Interviewer: A proline sits among valine-rich strands at this site on a pyridoxamine 5'-phosphate oxidase N-terminal domain-containing protein from Actinomycetota.

The target is: MWIIVDGGQVVFNTGRDTPKGRALARDSRVVICVDDPHPPYSFVQVQGVASLTDDSPELLDIATRIARRYMGAERAEEFGRRNAVPGELVVRVRPTKVIAGFDISG

The starting nanobody is: EVQLVESGGGLVQAGGSLRLSCAASGSISSIFVMGWYRQAPGKQRVVVASILSDDVALYSNSVKGRFTISRDNAKNTVYLQMNSLKPEDTAVYYCWLLTTDLRAYWGQGTQVTVSS

Computed backbone of the complex, before any changes:
């Protein structure tokens, strides 16, 4: 799952009518797990409370910024427009606990 | 890369206070979280306190009300004021930093020993 960090929040987008979108509409408590596939194989877990917004300009901005992070500046606008479609929501997670660690078994 | 240097640890009697400091240096991208973990003898390293880039502080239940985390953004420095110390607070305290790229960095630790 592609994410960015913005103003102390973890931000991503998801479809309103997906299993994830429907679950977040029912229960705003969320756990986000991100692994680093590079040594030393760190992980991050963010526990928090999600808020969802249905605002097309914000969705385009967020989707473009996410695309820039994962696809680079050259592809950011193309992928931002492609992903910022009707039915997508911006999800903002306000952290209540942040855990980080390393997989030291390797 | 990023280096974290802790200071302020030591030996203190129960009921006493200590203030830990941690300075971050090096090639630091934007900071998401700074904070403190501790590792007691024979136990896993656990989170104690965190401060987010918007100055929201998060505490474990075991230290809430006794410890206060704060930071100085100009110096990339985080502090932990530890009051009403108990023998169970004895541990190595590690500074940690999480960037907005979700990269975690750790200091080498500073020993805190609380005697009865």
């Amino acid at each position: 799952m592609w994410i960015i960090v913005d103003g102390g929040q973890v931000v991503f987008n998801t479809g309103r009518d997906t299993p994830k979108g429907r679950a977040l509409a029912r229960d705003s408590r969320v756990v986000i797990c991100v692994d680093d596939p590079h040594p030393p194989y760190s992980f991050v877990q963010v526990q928090g409370v999600a808020s969802l917004t249905d605002d097309s300009p914000e969705l385009l901005d967020i989707a473009t910024r996410i695309a820039r992070r994962y696809m680079g500046a050259e592809r950011a606008e193309e992928f931002g427009r492609r992903n910022a479609v009707p039915g997508e929501l911006v999800v903002r997670v306000r952290p209540t606990k942040v855990i980080a660690g390393f997989d030291i078994s390797g | 890369e990023v280096q974290l240097v802790e200071s302020g640890g030591g030996l203190v009697q129960a009921g006493g206070s200590l203030r830990l400091s941690c300075a971050a240096s090096g090639s630091i991208s934007s900071i998401f979280v700074m904070g403190w973990y501790r590792q007691a003898p024979g136990k896993q390293r656990v989170v104690v306190a965190s401060i987010l880039s918007d100055d929201v502080a998060l505490y474990s239940n075991s230290v809430k009300g006794r410890f206060t985390i704060s930071r100085d953004n100009a110096k990339n420095t985080v502090y932990l004021q530890m009051n009403s110390l108990k023998p169970e607070d004895t541990a190595v305290y590690y500074c940690w930093l999480l960037t907005t790229d979700l990269r975690a960095y750790w200091g080498q630790g500073t020993q805190v020993t609380v005697s009865s």

With each chain numbered sequentially, how do they meet?

Designer: The binder's CDR1 and CDR2 loops gather around that proline, target P95, while CDR3 and some framework residues cover nearby hydrophobic side chains. All structures and outcomes here are computed, with no binding measurements behind them. Each variant is compared with the template, the best design so far.

Interviewer: What do L58I and L102Q together do to target engagement?

Designer: Much weaker engagement is predicted. In the template, CDR2's L58 rests on target T96, and CDR3's L102 on target I3 and V34. Polar glutamine may suit that greasy patch poorly, but the variant cannot be placed reliably, and neither substitution can be singled out.

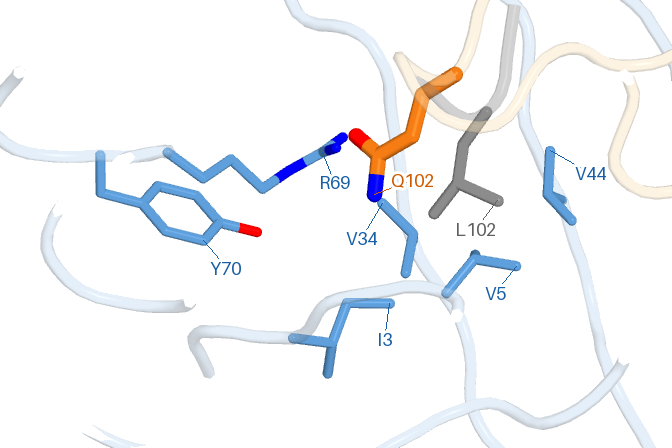
L102Q is overlaid on the template's pose near target I3 and V34, with the old side chain gray, the new one orange and target residues blue. In every panel, a dashed line is a polar contact in that particular model; a bond that most other predictions lack is treated as absent in the text.

Interviewer: Any binding benefit from F32W, L98V and D101W?

Designer: Yes, a predicted benefit. In CDR1, W32 keeps phenylalanine's contacts with target V5, G8, V10 and P95, reaches target V46 and hydrogen-bonds to the G8 backbone. In CDR3, V98 still meets target V44, while W101 trades a backbone hydrogen bond to target R69 for packing against R69 and Y70. The larger rings plausibly bury more surface, though no substitution is isolated. This becomes the template.

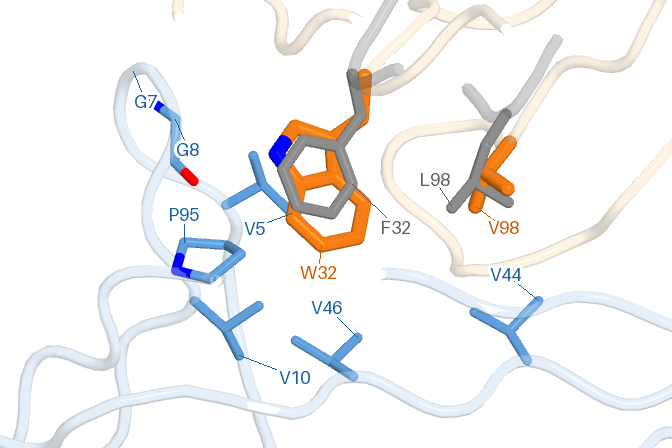
F32W and L98V are shown with target V5, G8, V10, V44, V46 and P95.

Interviewer: Gain, loss or no change from L58F?

Designer: A predicted loss. Position 58 moves from target T96 to K97. Contacts appear with target V98 and I99, but binder L52, S53 and D54 let go of the target's G7–G8 loop. The bulky ring may pull CDR2 out of place, and L58 stays.

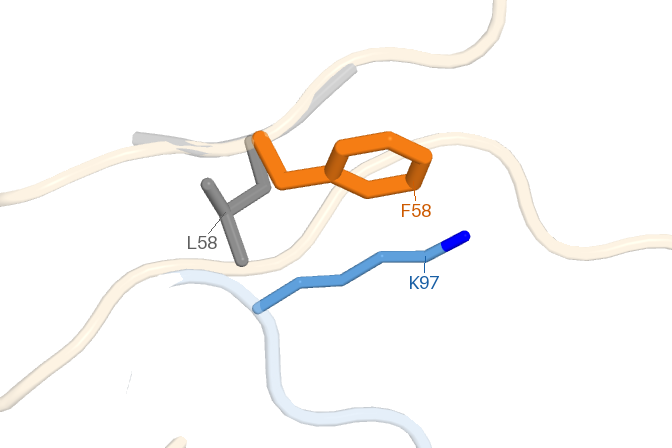
L58F is shown by target K97, with the old binder overlaid on the new pose.

Interviewer: Evaluate W32I, D54N and T100Y: better binder, worse or equivalent?

Designer: A far worse binder, by prediction. Of tryptophan's target partners, isoleucine keeps only G8. Binder position 54 loses its own hold on that glycine, and Y100 merely grazes target R69, where threonine hydrogen-bonded through its backbone while touching target V5. Any of these losses could matter, and the template stands.

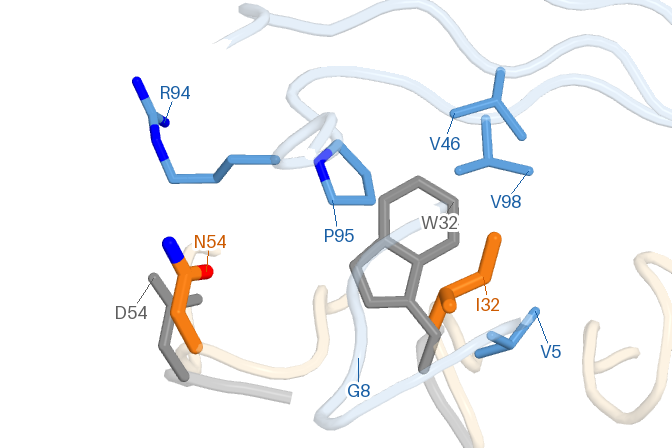
W32I and D54N are shown near target V5, G8, V46 and P95, with the old binder overlaid on the new pose.

Interviewer: Suppose W101T were present. Would this be a poorer binder?

Designer: No, it is predicted to be about as good. Threonine gives up packing against the target's helical R69 and Y70 but hydrogen-bonds to R69 through its backbone, as the original aspartate did. The ring seems dispensable, although the template keeps it.

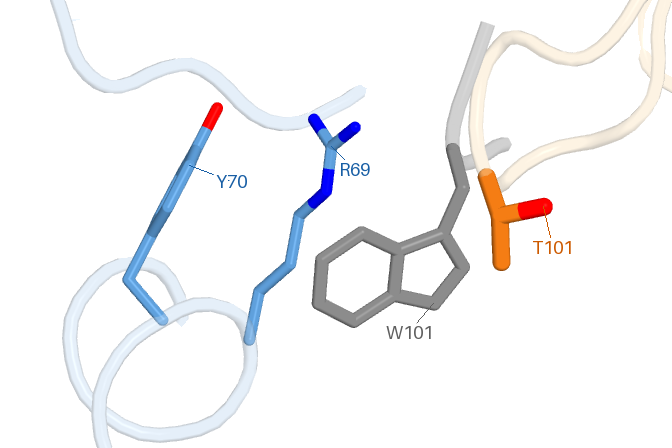
W101T is shown beside target R69 and Y70.

Interviewer: I'm thinking about L52N with L102I. Worth it?

Designer: Probably not; binding is predicted to fall sharply. Binder I102 adds target V5 and V44 to leucine's contacts, but N52 loses target P95 and only brushes G8. An amide may be a poor replacement for a hydrocarbon against proline, though its effect isn't isolated. Neither is kept.

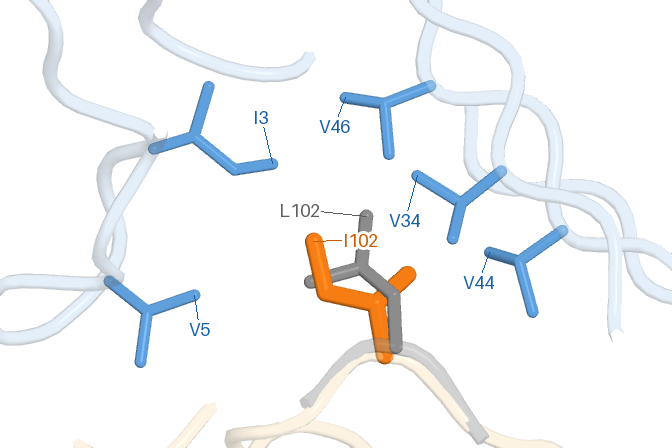
L102I is shown among target I3, V5, V34 and V44.

Interviewer: Predict the consequence of R103K for engagement.

Designer: No real change is expected. The CDR3 arginine forms a salt bridge with target D36, which lysine hardly reaches. That suggests the bridge adds little, as is common when water competes for charged groups. R103 remains.

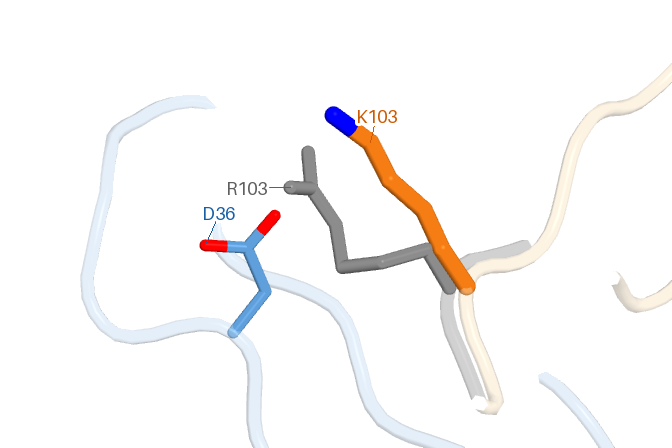
R103K is shown next to target D36.

Interviewer: Does L52P bring any benefit?

Designer: None; it's a predicted liability. The new proline still meets target P95 but loses G8, and binder S53 and D54 also release the target's G7–G8 loop. Proline restricts the backbone, which may bend CDR2 away, so it isn't carried forward.

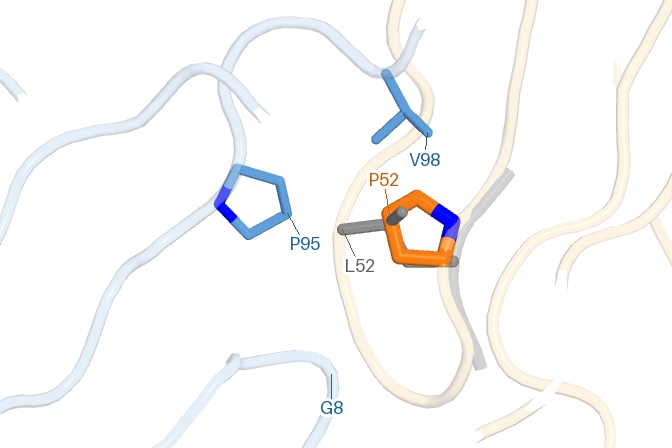
L52P is shown with target G8, P95 and V98.

Interviewer: V33I with L52V: gain, loss or no change?

Designer: A predicted gain. The pose shifts, and binder position 33 leaves target V98 for V46 and P95. The shorter V52 retains target G8 and P95, while framework V47 picks up target A100. Lengthening one side chain and trimming the other may seat the binder better around the proline. The pair enters the template, with the credit unassigned between them.

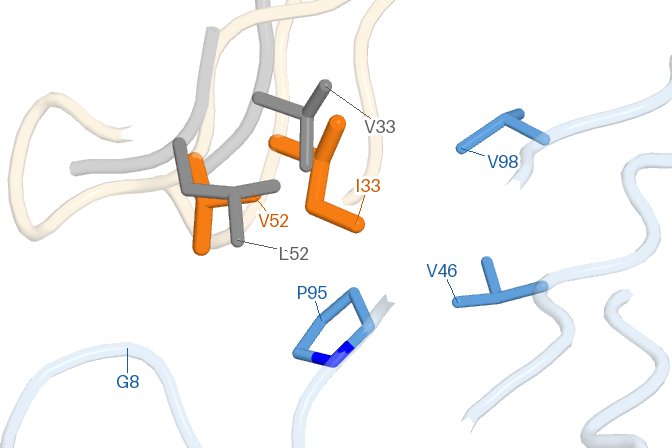
L52V and V33I are shown with target G8, V46, P95 and V98.

Interviewer: Do S50R, S53G and L58K make a better, worse or equivalent binder?

Designer: A much worse one, as modelled. Binder position 50 leaves target V98 and hydrogen-bonds to the backbone of target S105. G53 loses serine's faint contacts, and K58 loses target T96. The binder shifts, taking its I33 off target V46 and P95. Long, charged side chains may not fit this part of CDR2, and the template is unchanged.

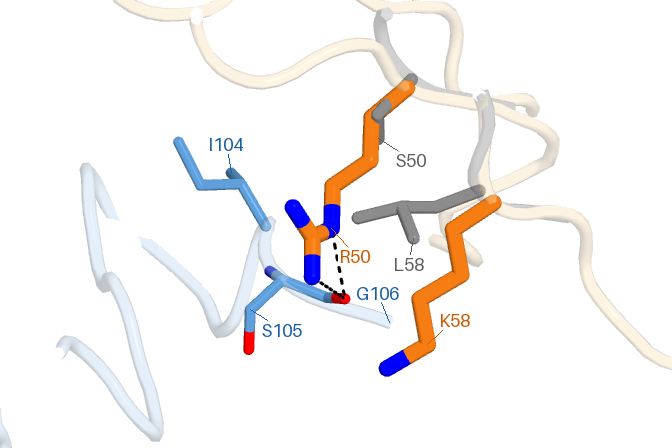
S50R and L58K are shown near target I104, S105 and G106, with the old binder overlaid on the new pose.

Interviewer: Suppose it carried I33L, V52Y and L58Y. Would binding suffer?

Designer: Yes, a large drop is predicted. Binder L33 meets target V98 instead of V46 and P95. Y52 keeps target P95 but exchanges G8 for V98, and Y58 only skims target T96. The rings may crowd CDR2, or branching at position 33 may matter; the variant can't separate these explanations. None is retained.

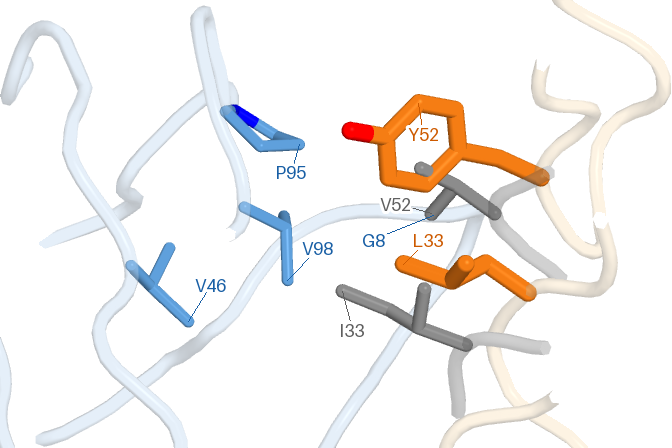
V52Y and I33L are shown with target G8, V46, P95 and V98.

Interviewer: Are L58D and R103T worth making?

Designer: Probably not; predicted binding falls steeply. Binder D58 leaves target T96 and only brushes K97, V98 and I99, while T103 loses a marginal contact with target V34. In the shifted pose, binder W32 and I33 both lose target P95. Holding a carboxylate against this strand may cost too much hydration. The template keeps L58 and R103.

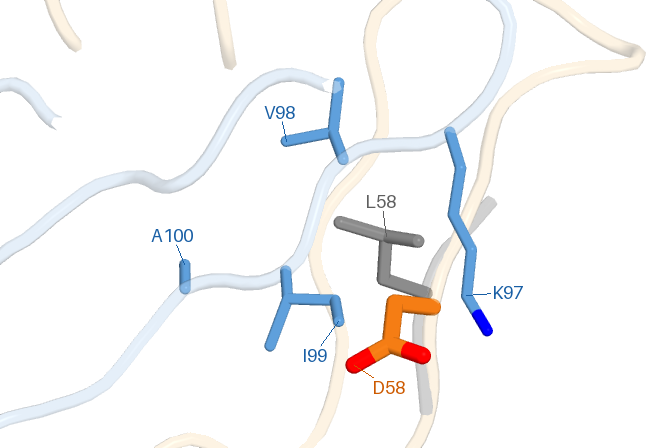
L58D is shown along target K97, V98 and I99, with the old binder overlaid on the new pose.

Interviewer: How would D54G, L58I and T100S affect engagement?

Designer: Weaker engagement is predicted. Binder S100 preserves threonine's contacts with target V5 and R69, and I58 touches target P95 as well as T96. The visible loss is at binder position 54, where glycine no longer meets target G7 and G8. Glycine may also loosen CDR2, but it is only a suspect. All three are left behind.

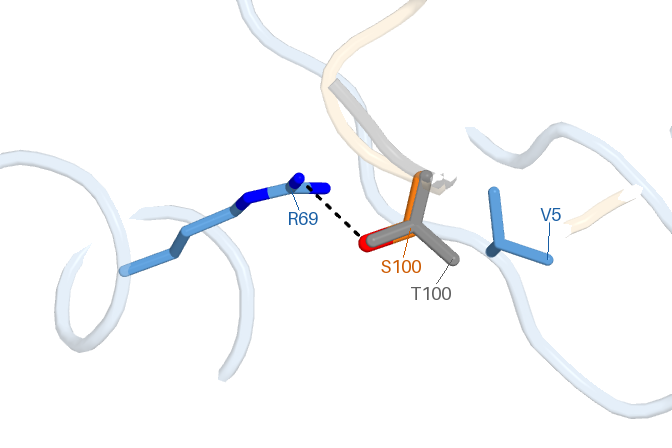
T100S is shown with target V5 and R69.

Interviewer: Any benefit from D54P, L58N and R103E?

Designer: None; together they're a serious predicted liability. Binder P54 loses the target's G7–G8 loop, N58 moves from target T96 to K97, and E103 finds no lasting partner. The pose shifts, and binder W32 and I33 come off target P95. Disturbing CDR2 may unseat CDR1 too. The template holds.

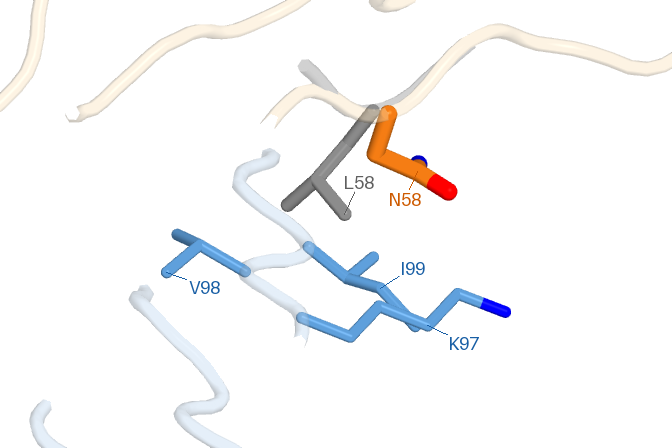
L58N is shown by target K97, V98 and I99, with the old binder overlaid on the new pose.

Interviewer: Is I33N with L58I a gain, a loss or neither?

Designer: A large predicted loss. Binder I58 spans target P95, T96 and K97, but N33 abandons target V46 and P95 for V98. Losing that hydrophobic fit is a plausible cause, although every variant containing L58I also fares worse. Neither goes forward.

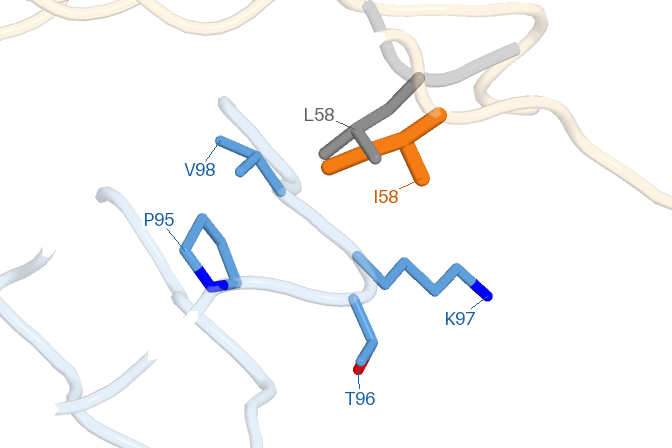
L58I is shown along target P95, T96, K97 and V98.

Interviewer: Evaluate A104L: better, worse or equivalent?

Designer: A better binder is predicted. This CDR3 alanine scarcely reaches target V34 and V44, whereas leucine settles against both and against target F43, apparently filling a hydrophobic gap. Elsewhere, binder W32 gains target I32, and framework R45 hydrogen-bonds to the backbone of target G101. This substitution earns the credit alone and joins the template.

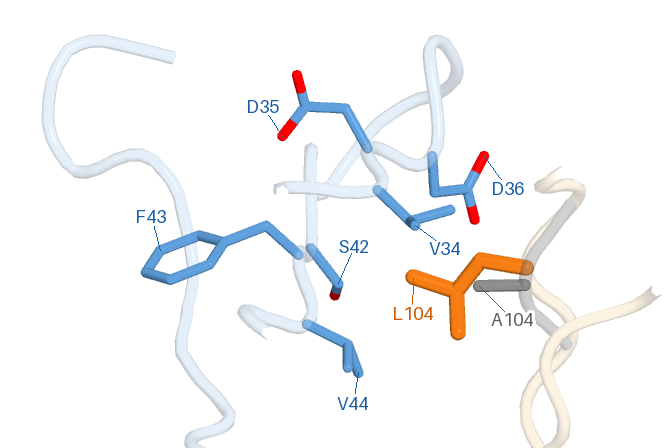
A104L is shown with target V34, F43 and V44.

Interviewer: Suppose the binder had V98Y. Would it be poorer?

Designer: Yes, poorer by prediction. Valine touches target V34; tyrosine adds target V44 and V46 and hydrogen-bonds to the V34 and V44 backbones. However, binder L102 loses target V34, and L104 loses target F43. The ring may gain its contacts by displacing its neighbours, so valine stays.

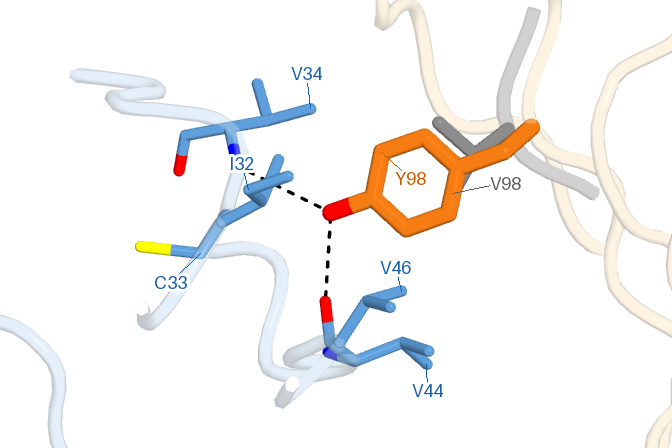
V98Y is shown among target V34, V44 and V46.

Interviewer: What about I33R? Worth it?

Designer: Probably not; binding is predicted to fall heavily. Arginine lies against target V98 instead of V46 and P95. The pose shifts, and binder W32 loses target I32 and moves its hydrogen bond from target G8 to G7. A long, charged side chain seems ill suited to isoleucine's nonpolar niche, and I33 stays.

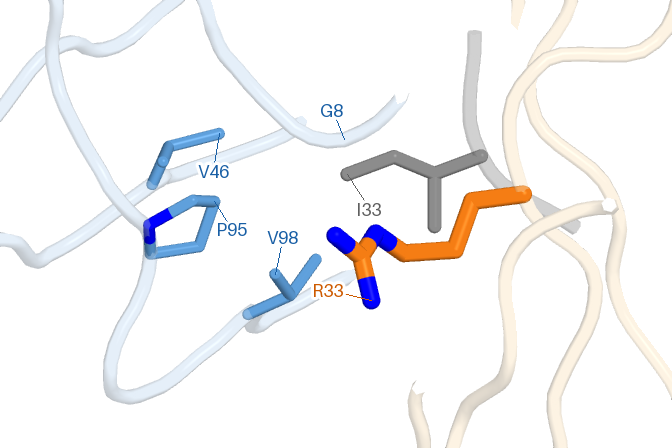
I33R is shown with target G8, V46, P95 and V98.

Interviewer: Which design comes out best overall?

Designer: The one carrying F32W, V33I, L52V, L98V, D101W and A104L. It is predicted to bind far better than the start, with a confidently modelled interface.

Its sequence is: EVQLVESGGGLVQAGGSLRLSCAASGSISSIWIMGWYRQAPGKQRVVVASIVSDDVALYSNSVKGRFTISRDNAKNTVYLQMNSLKPEDTAVYYCWLVTTWLRLYWGQGTQVTVSS

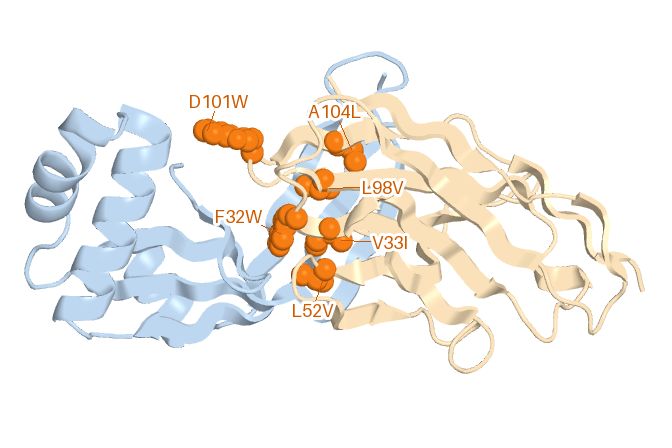
The final complex is shown with the target pale blue, the binder pale orange and side chains that differ from the start as orange spheres.

Interviewer: So what does this target want from a binder?

Designer: The predictions favor well-fitted hydrophobic side chains across its strands. Around target P95, that means a large aromatic at binder position 32, isoleucine at 33 and a compact aliphatic residue at 52. They also favor keeping binder D54 against the target's G7–G8 loop and L58 against target T96, although much of that evidence comes from combined substitutions.

In CDR3, they favor leucines at 102 and 104 over the patch around target V34, with a modest side chain at binder position 98. Binder positions 101 and 103 look more forgiving, accepting threonine and lysine respectively.

They argue against polar or charged replacements at the main hydrophobic contacts, proline at binder position 52, and aromatic rings at binder positions 58 and 98. Filling a gap is favored, provided the neighbouring side chains keep their hold.